# Editing a helical minibinder against a DUF2726 protein

Target, a DUF2726 domain-containing protein from Pseudomonadota: MSRIRFETQPLLNKSEFQVLVIIAKVARDLNAGFRVMAQTSLGEILRPKPGIWETGDDDLAYRSINSKRADFVIVDRLGIAALVVEYQGHGHYQGNAALRDAVKREALTSAGVTMLEVPARYNWDGVAGEAKRILLRHGDRTDGMVRISEKR

Starting minibinder, 68 residues: SEEEKEEIKKHYRKNIKRYKKIRRDAGKILKELDEMGEDSEDVRMLKILREMEKANAEELIKDLEKLL

A model of the two together, with the target as the first chain:
Amino acid sequence: MSRIRFETQPLLNKSEFQVLVIIAKVARDLNAGFRVMAQTSLGEILRPKPGIWETGDDDLAYRSINSKRADFVIVDRLGIAALVVEYQGHGHYQGNAALRDAVKREALTSAGVTMLEVPARYNWDGVAGEAKRILLRHGDRTDGMVRISEKR
Amino acid sequence: SEEEKEEIKKHYRKNIKRYKKIRRDAGKILKELDEMGEDSEDVRMLKILREMEKANAEELIKDLEKLL
């Protein structure tokens, strides 16, 4: 009996991974060269230099990274960021996280990048529809840039 | 205009440099994950995400270079 192919496994970040699946499917279905880049768990494994964070600063950085574990960036076929998707897990509502998110949102807005915040309780069609709408709007600008660079 | 075309290609070159760095950093992360020797679910997921990022960066670099 082959149980490996049909068993569901408990994943600690199942909802977070589903968000990745949703946005990757949208990007693929549009067939316009959109690609998903993951930024999850960067600081938990990649401390720049071992020992620099030997005090309580490591705990603070670790908690901040955990609140950002579902950050995904969708780029267009030119590698320009079109959409940032952030999964808002239950632990994300701590005060410092909310302030940091506001600063991040302002920085992304000033760069012309749309941020899609996905709440802990989301529905598939809502996330997919919003992502599709944002990516289609971005694609019009991408096509314009390519035409200009190729005109002669 | 020629000025517009060159400004856009400047952006292409900047992005090529950025994605080359992303490709390098993803490869460094994958090497560190392999050296840990841990085979947990979290490590496997991180490897998948970094492999995806490395592959996507590679394709973006190639596509951008064709536009120069």

Every structure and outcome here was predicted by a model, and none was measured in an experiment.

The starting binder met the target with two helices. On helix 1, I8 and Y12 lay against a patch formed by target L78, M145, I148 and S149, while N15, R18 and Y19 hydrogen-bonded to the backbone of the target loop at L78 and G79. Helix 2 crossed the target strand running from R35 to A38, and its E59 and D63 formed salt bridges with target R35. Binder M45 and M52 reached a neighboring target helix at F17 and L20.

## Round 1: E4I

E4I, near the start of helix 1, left predicted affinity about the same. Glutamate and isoleucine alike only grazed target I148, so the added hydrophobic surface apparently found little to cover. Elsewhere, binder I48 picked up target F17 and binder E53 bonded to the backbone of target A38, without a net benefit. The starting sequence remained the working design.

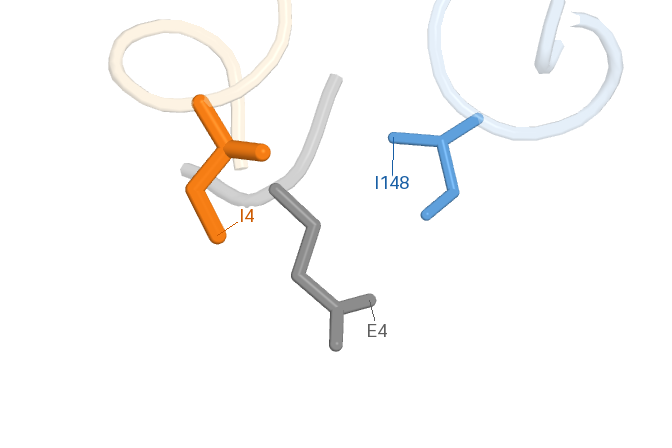
Binder edit E4I beside target I148, with the old side chain in gray, the new one in orange and the target residue in blue. Only one of the repeated predictions is pictured each time, with dashes for its possible hydrogen bonds; the description keeps to bonds found in a majority of the models.

## Round 2: L64Q

With L64Q, near the end of helix 2, the design was about as likely to bind, by the model, and the edit was set aside. Leucine had rested on target L78. The polar glutamine found no lasting partner, and the binder took a different pose. That rearrangement made the value of the leucine contact hard to judge.

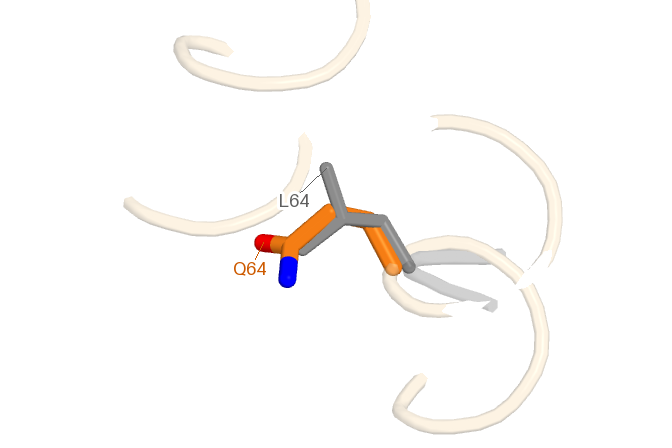
Binder edit L64Q, with no target residue close enough to be drawn.

## Round 3: I29W

The helix 1 edit I29W was predicted to bind worse and was dropped. Isoleucine had made no steady contact with the target, yet with tryptophan the model could no longer place the binder reliably. No lost contact explained this, although the large indole ring may have crowded its surroundings.

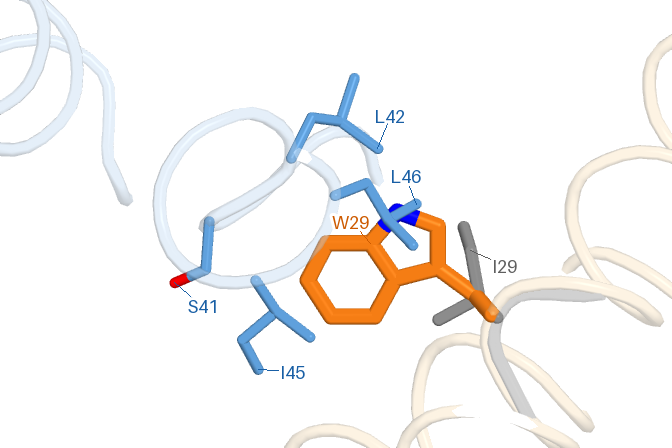
Binder edit I29W laid onto the earlier pose, with target S41, L42, I45 and L46.

## Round 4: L46F

L46F, on helix 2, made no appreciable difference to the modelled interaction. Leucine had lacked a consistent partner, whereas phenylalanine reached L11 in a target loop. The new hydrophobic contact was evidently not enough to matter, and the working design kept leucine.

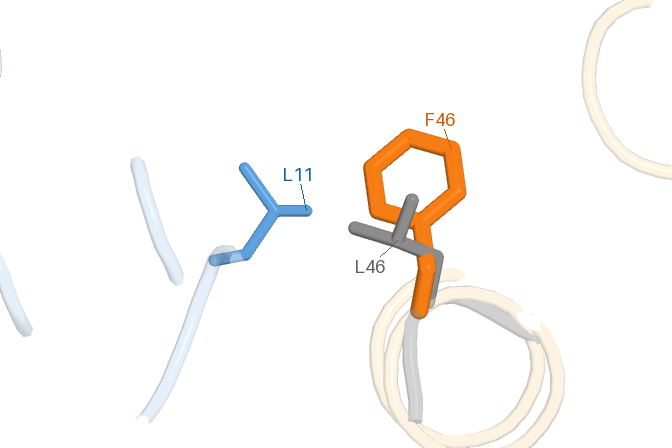
Binder edit L46F beside target L11.

## Round 5: I29G

Back on helix 1, I29G left predicted binding roughly level and was not kept. Neither residue engaged the target steadily, though the pose changed. Taken with round 3, this suggested that position 29 tolerated losing its side chain more readily than gaining a very bulky one.

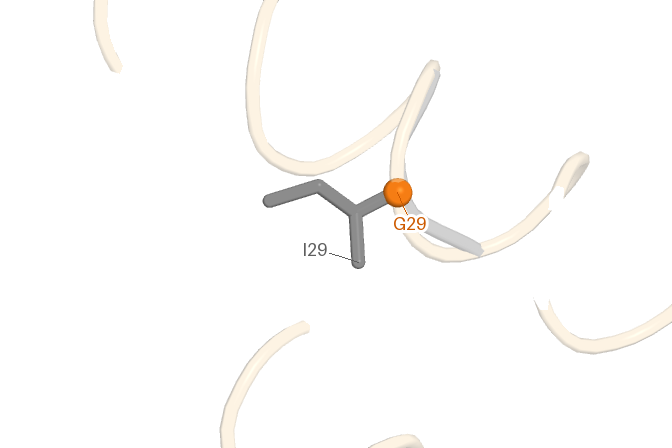
Binder edit I29G, with no target residue near enough to be shown.

## Round 6: E41S

E41S, at the beginning of helix 2, brought a predicted loss and was discarded. Glutamate had only brushed target Q9 and P10, but the serine variant had no dependable placement on the target. Such faint contacts did not account for the result; the missing negative charge or serine's lower helix propensity may have contributed.

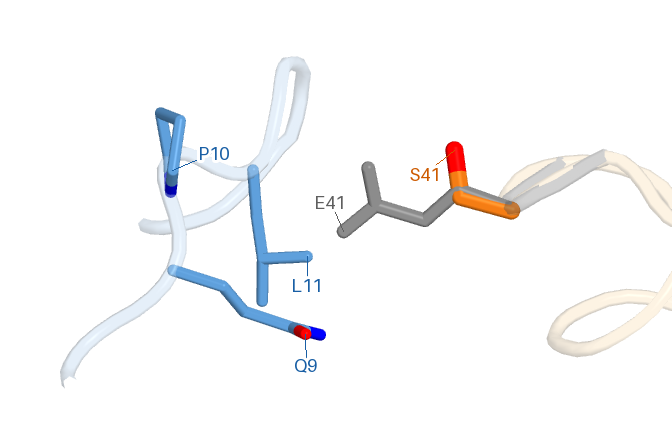
Binder edit E41S laid onto the earlier pose, with target Q9, P10 and L11.

## Round 7: D42E

One position further along helix 2, D42E made the modelled interaction stronger. Aspartate had held no steady contact, and glutamate only just reached target L12. The clearer changes were nearby: binder E41 now lay against target K14 and formed a salt bridge with it, and binder I48 met target F17.

Glutamate keeps the charge of aspartate but is longer and more at home within a helix, so it may have helped seat this end of helix 2. D42E entered the working design.

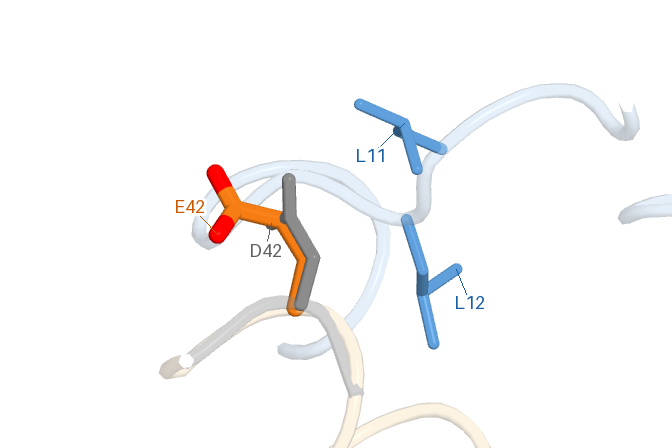
Binder edit D42E beside target L11 and L12.

## Round 8: E41K

Predicted affinity was far lower after the charge reversal E41K on helix 2, so glutamate stayed. The salt bridge to target K14 disappeared and lysine found no replacement, plausibly because the positive side chains repelled each other. The effect spread as well: binder I48 and L49 lost target F17 and L20, respectively, and binder R18 lost a hydrogen bond that it had been making to the backbone of target E44.

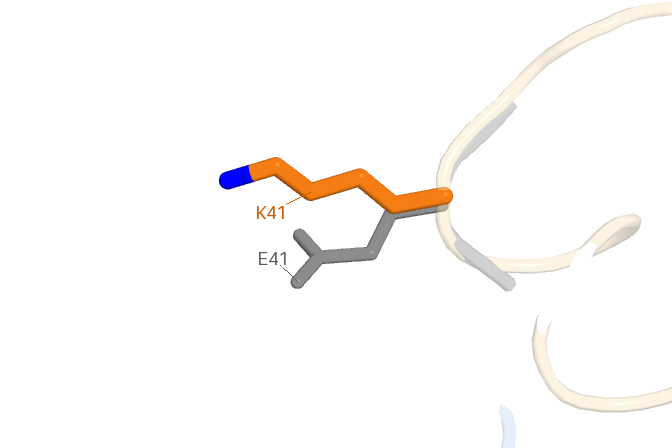
Binder edit E41K, with no target residue within drawing distance.

## Round 9: R50W

R50W, in the middle of helix 2, weakened the modelled interaction and was not retained. Arginine had hydrogen-bonded to the backbone of target A38. Tryptophan instead lay against target E106, with the binder in a different pose. The broad, rigid indole probably could not reproduce the polar contact beside the target strand.

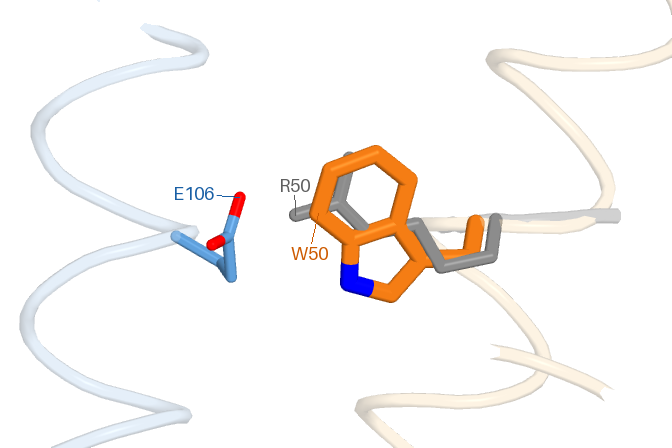
Binder edit R50W beside target E106.

## Round 10: R18I

With R18I on helix 1, the design was predicted to bind better. Arginine's hydrogen bond to the backbone of target E44 gave way to a light touch of isoleucine on target E44 and I45. On helix 2, binder E53 gained a hydrogen bond to target S41, while binder R50 lost its bond to the backbone of target A38.

The isoleucine's own contacts seemed too slight to explain the predicted gain. A shorter, uncharged side chain may have let the helices settle more favorably. R18I joined D42E in the working design.

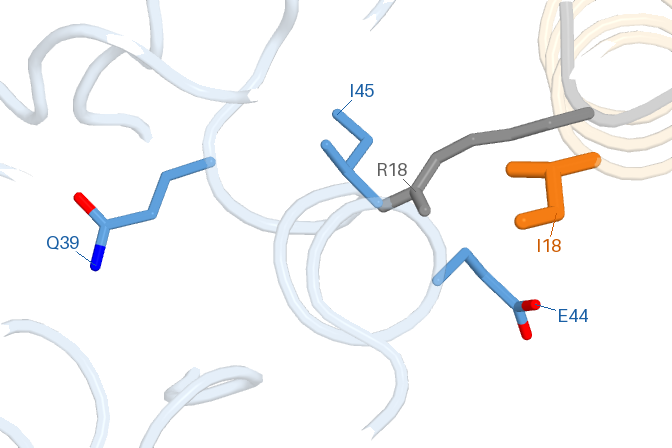
Binder edit R18I with target Q39, E44 and I45.

## Round 11: I22V

I22V, one turn further along helix 1, caused a large predicted loss. Isoleucine had pressed against S41 in a target helix, and with valine the model found no convincing arrangement of the complex. Valine is only one carbon smaller, which suggested that the fit depended on isoleucine's full reach. I22 was kept.

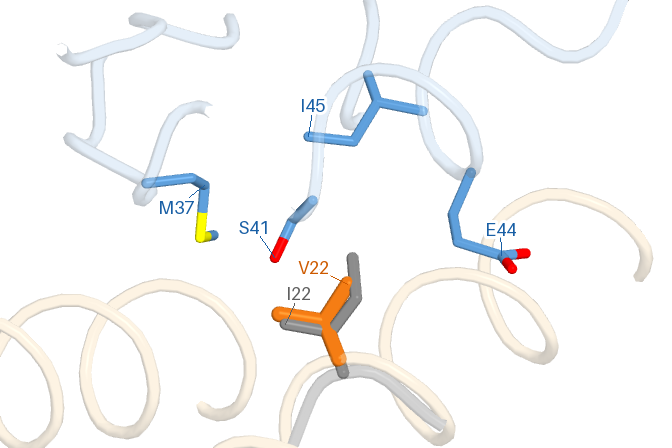
Binder edit I22V laid onto the earlier pose, with target M37, S41, E44 and I45.

## Round 12: M45L

The helix 2 edit M45L made the design far less likely to bind, by the model, and was dropped. Methionine had stretched across target L12, N13 and F17. Leucine ended up against target W53 and A61 in a shifted pose, in which binder K5 and I8 left target S149 and binder E41 no longer rested on target K14. Hydrophobicity alone seemed insufficient here, perhaps because a shorter, branched side chain could not follow the same surface.

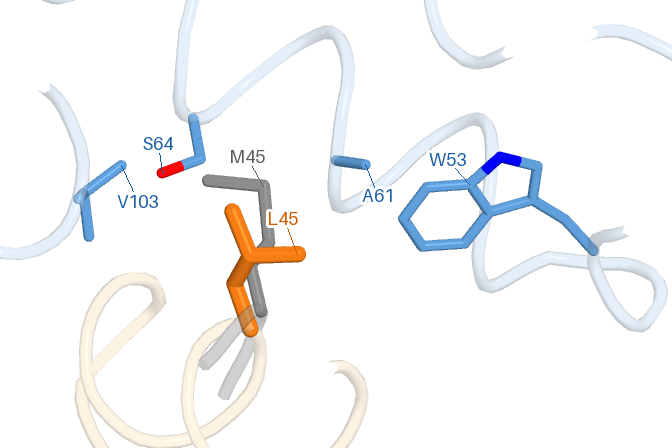
Binder edit M45L with target W53, A61, S64 and V103.

## Round 13: Y19A

The modelled interaction became much weaker with Y19A on helix 1. Tyrosine had fitted against target M37, I45 and G79 and hydrogen-bonded to the G79 backbone. Alanine left the binder's placement uncertain, probably because a methyl group could supply neither the ring's packing nor the hydroxyl's polar bond. The working design retained tyrosine.

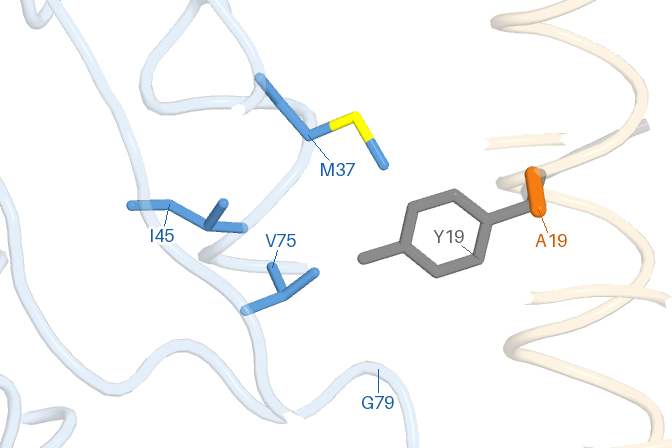
Binder edit Y19A with target M37, I45, V75 and G79.

## Round 14: L49K

L49K, midway along helix 2, was predicted to bind far worse and was not adopted. Leucine had sat among the nonpolar target residues L12, L20 and A38. Lysine kept the A38 contact and formed a salt bridge with target E16, but the pose shifted, binder M45 lost target L12, and binder E53 lost its bond to target S41. The new charge pair apparently could not repay the loss of hydrophobic packing.

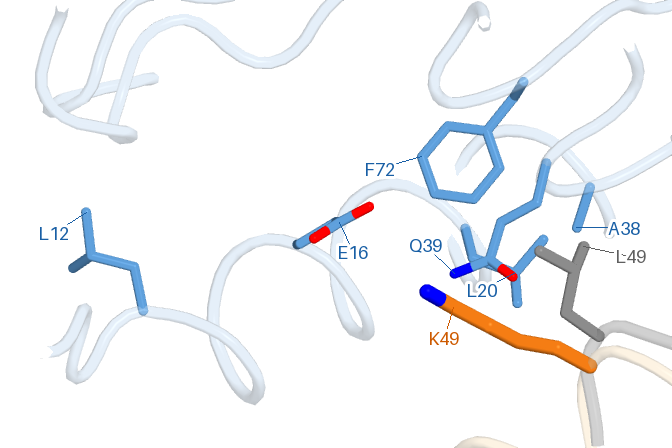
Binder edit L49K with target L12, E16, L20, A38, Q39 and F72.

## Round 15: E53A

E53A, a turn further along helix 2, lowered predicted affinity sharply. Glutamate had lain against target M37 while hydrogen-bonding to target S41 and the backbone of target A38. With alanine, no reliable pose emerged. The glutamate probably helped fix the helix in register across the target strand, and it stayed in the working design.

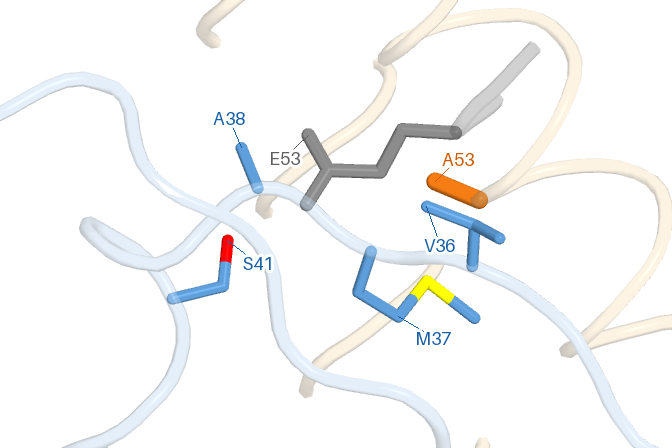
Binder edit E53A laid onto the earlier pose, with target V36, M37, A38 and S41.

## Round 16: M45F

M45F on helix 2 produced a large predicted loss and was discarded. Where methionine had followed target L12, N13 and F17, phenylalanine left the model unsure how the proteins met. An aromatic ring might seem a natural partner for target F17, but like leucine it carries its bulk near the backbone and may have been a poor shape for this surface.

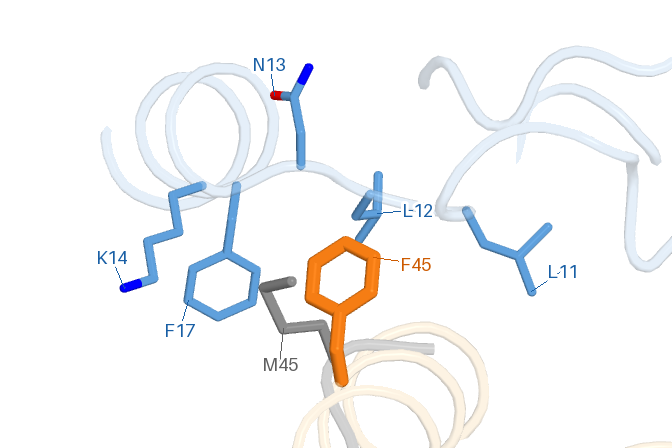
Binder edit M45F laid onto the earlier pose, with target L11, L12, N13, K14 and F17.

## Round 17: M45R

At the same helix 2 position, M45R raised predicted affinity. Arginine preserved methionine's contacts with target L12, N13 and F17, extended them to K14, and added a hydrogen bond to the L12 backbone. This came despite binder E41 losing both its packing and its salt bridge with target K14.

Arginine and methionine share a long, flexible, unbranched stem that leucine and phenylalanine lack. That shape probably suited the site, with arginine's polar tip adding a hold on the backbone. M45R was carried into the working design.

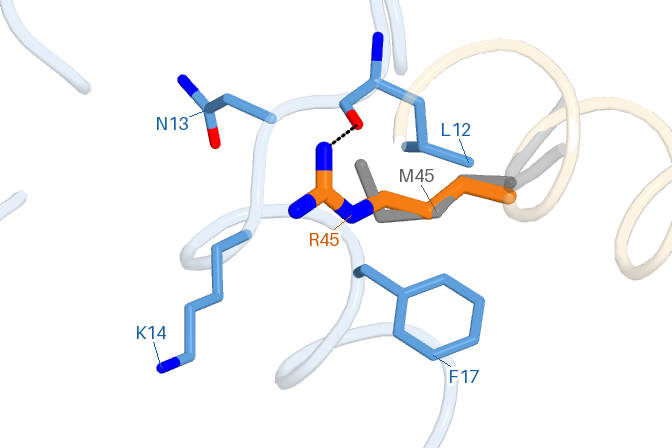
Binder edit M45R with target L12, N13, K14 and F17.

## Round 18: R50Y

R50Y, on helix 2, left predicted binding essentially unchanged. Arginine was by now hydrogen-bonded to target T40, and tyrosine kept that bond while also leaning on target A38. Binder I29 and L46 gained contacts with target F6 and L12, respectively, whereas binder E53 stopped packing against target A38.

Unlike tryptophan in an earlier background, tyrosine maintained a local polar contact, which may explain why it was tolerated. The working design kept arginine.

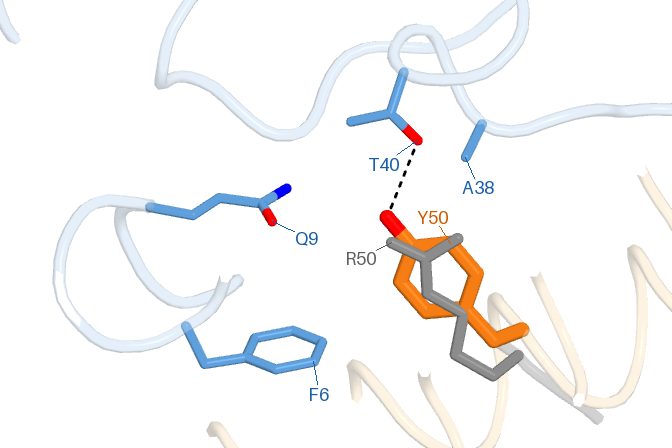
Binder edit R50Y with target F6, Q9, A38 and T40.

## The final design

The best design carried R18I, D42E and M45R, and it was predicted to bind far better than the starting sequence, with a confidently modelled interface.

Final sequence: SEEEKEEIKKHYRKNIKIYKKIRRDAGKILKELDEMGEDSEEVRRLKILREMEKANAEELIKDLEKLL

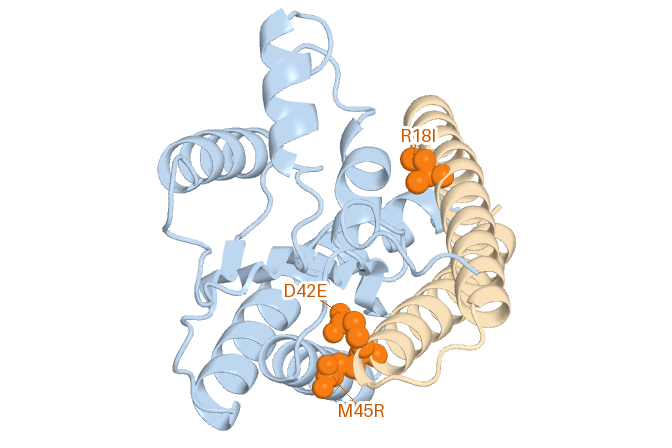
The whole final complex, with the target in pale blue, the binder in pale orange and the side chains from R18I, D42E and M45R as orange spheres.

## What this target wants from a binder

The predictions favored two helices that combined close packing with hydrogen bonds to the target's backbone. On helix 1, they favored tyrosine at position 19, whose ring and hydroxyl suited the surface around target M37, I45, V75 and G79, and isoleucine at 22, against target S41 and I45. Isoleucine was preferred to arginine at 18.

On helix 2, the model favored a long, flexible side chain at 45, best of all arginine, lying along target L12 to K14 and F17. It favored a nonpolar leucine at 49, among target L12, L20, A38 and F72, and glutamate at 53, bonded to target A38 and S41. Glutamate was also preferred at 41 and 42, although neither held a steady contact in the final complex. Position 50 accepted arginine or tyrosine, both able to bond to target T40.

Other contacts were present in both the starting and final models but were never tested by an edit. Binder I8 and Y12 met the target's C-terminal helix, binder N15 and N56 bonded to the target backbone, and binder E59 and D63 paired with target R35.

The predictions argued against shrinking binder residues 19, 22 or 53, placing lysine at 41 or 49 or serine at 41, using leucine or phenylalanine at 45, and adding tryptophan at 29 or 50. Extra hydrophobic surface at 4 or 46 brought no predicted gain. At the center of this interface, side-chain length and shape appeared to matter as much as chemical class.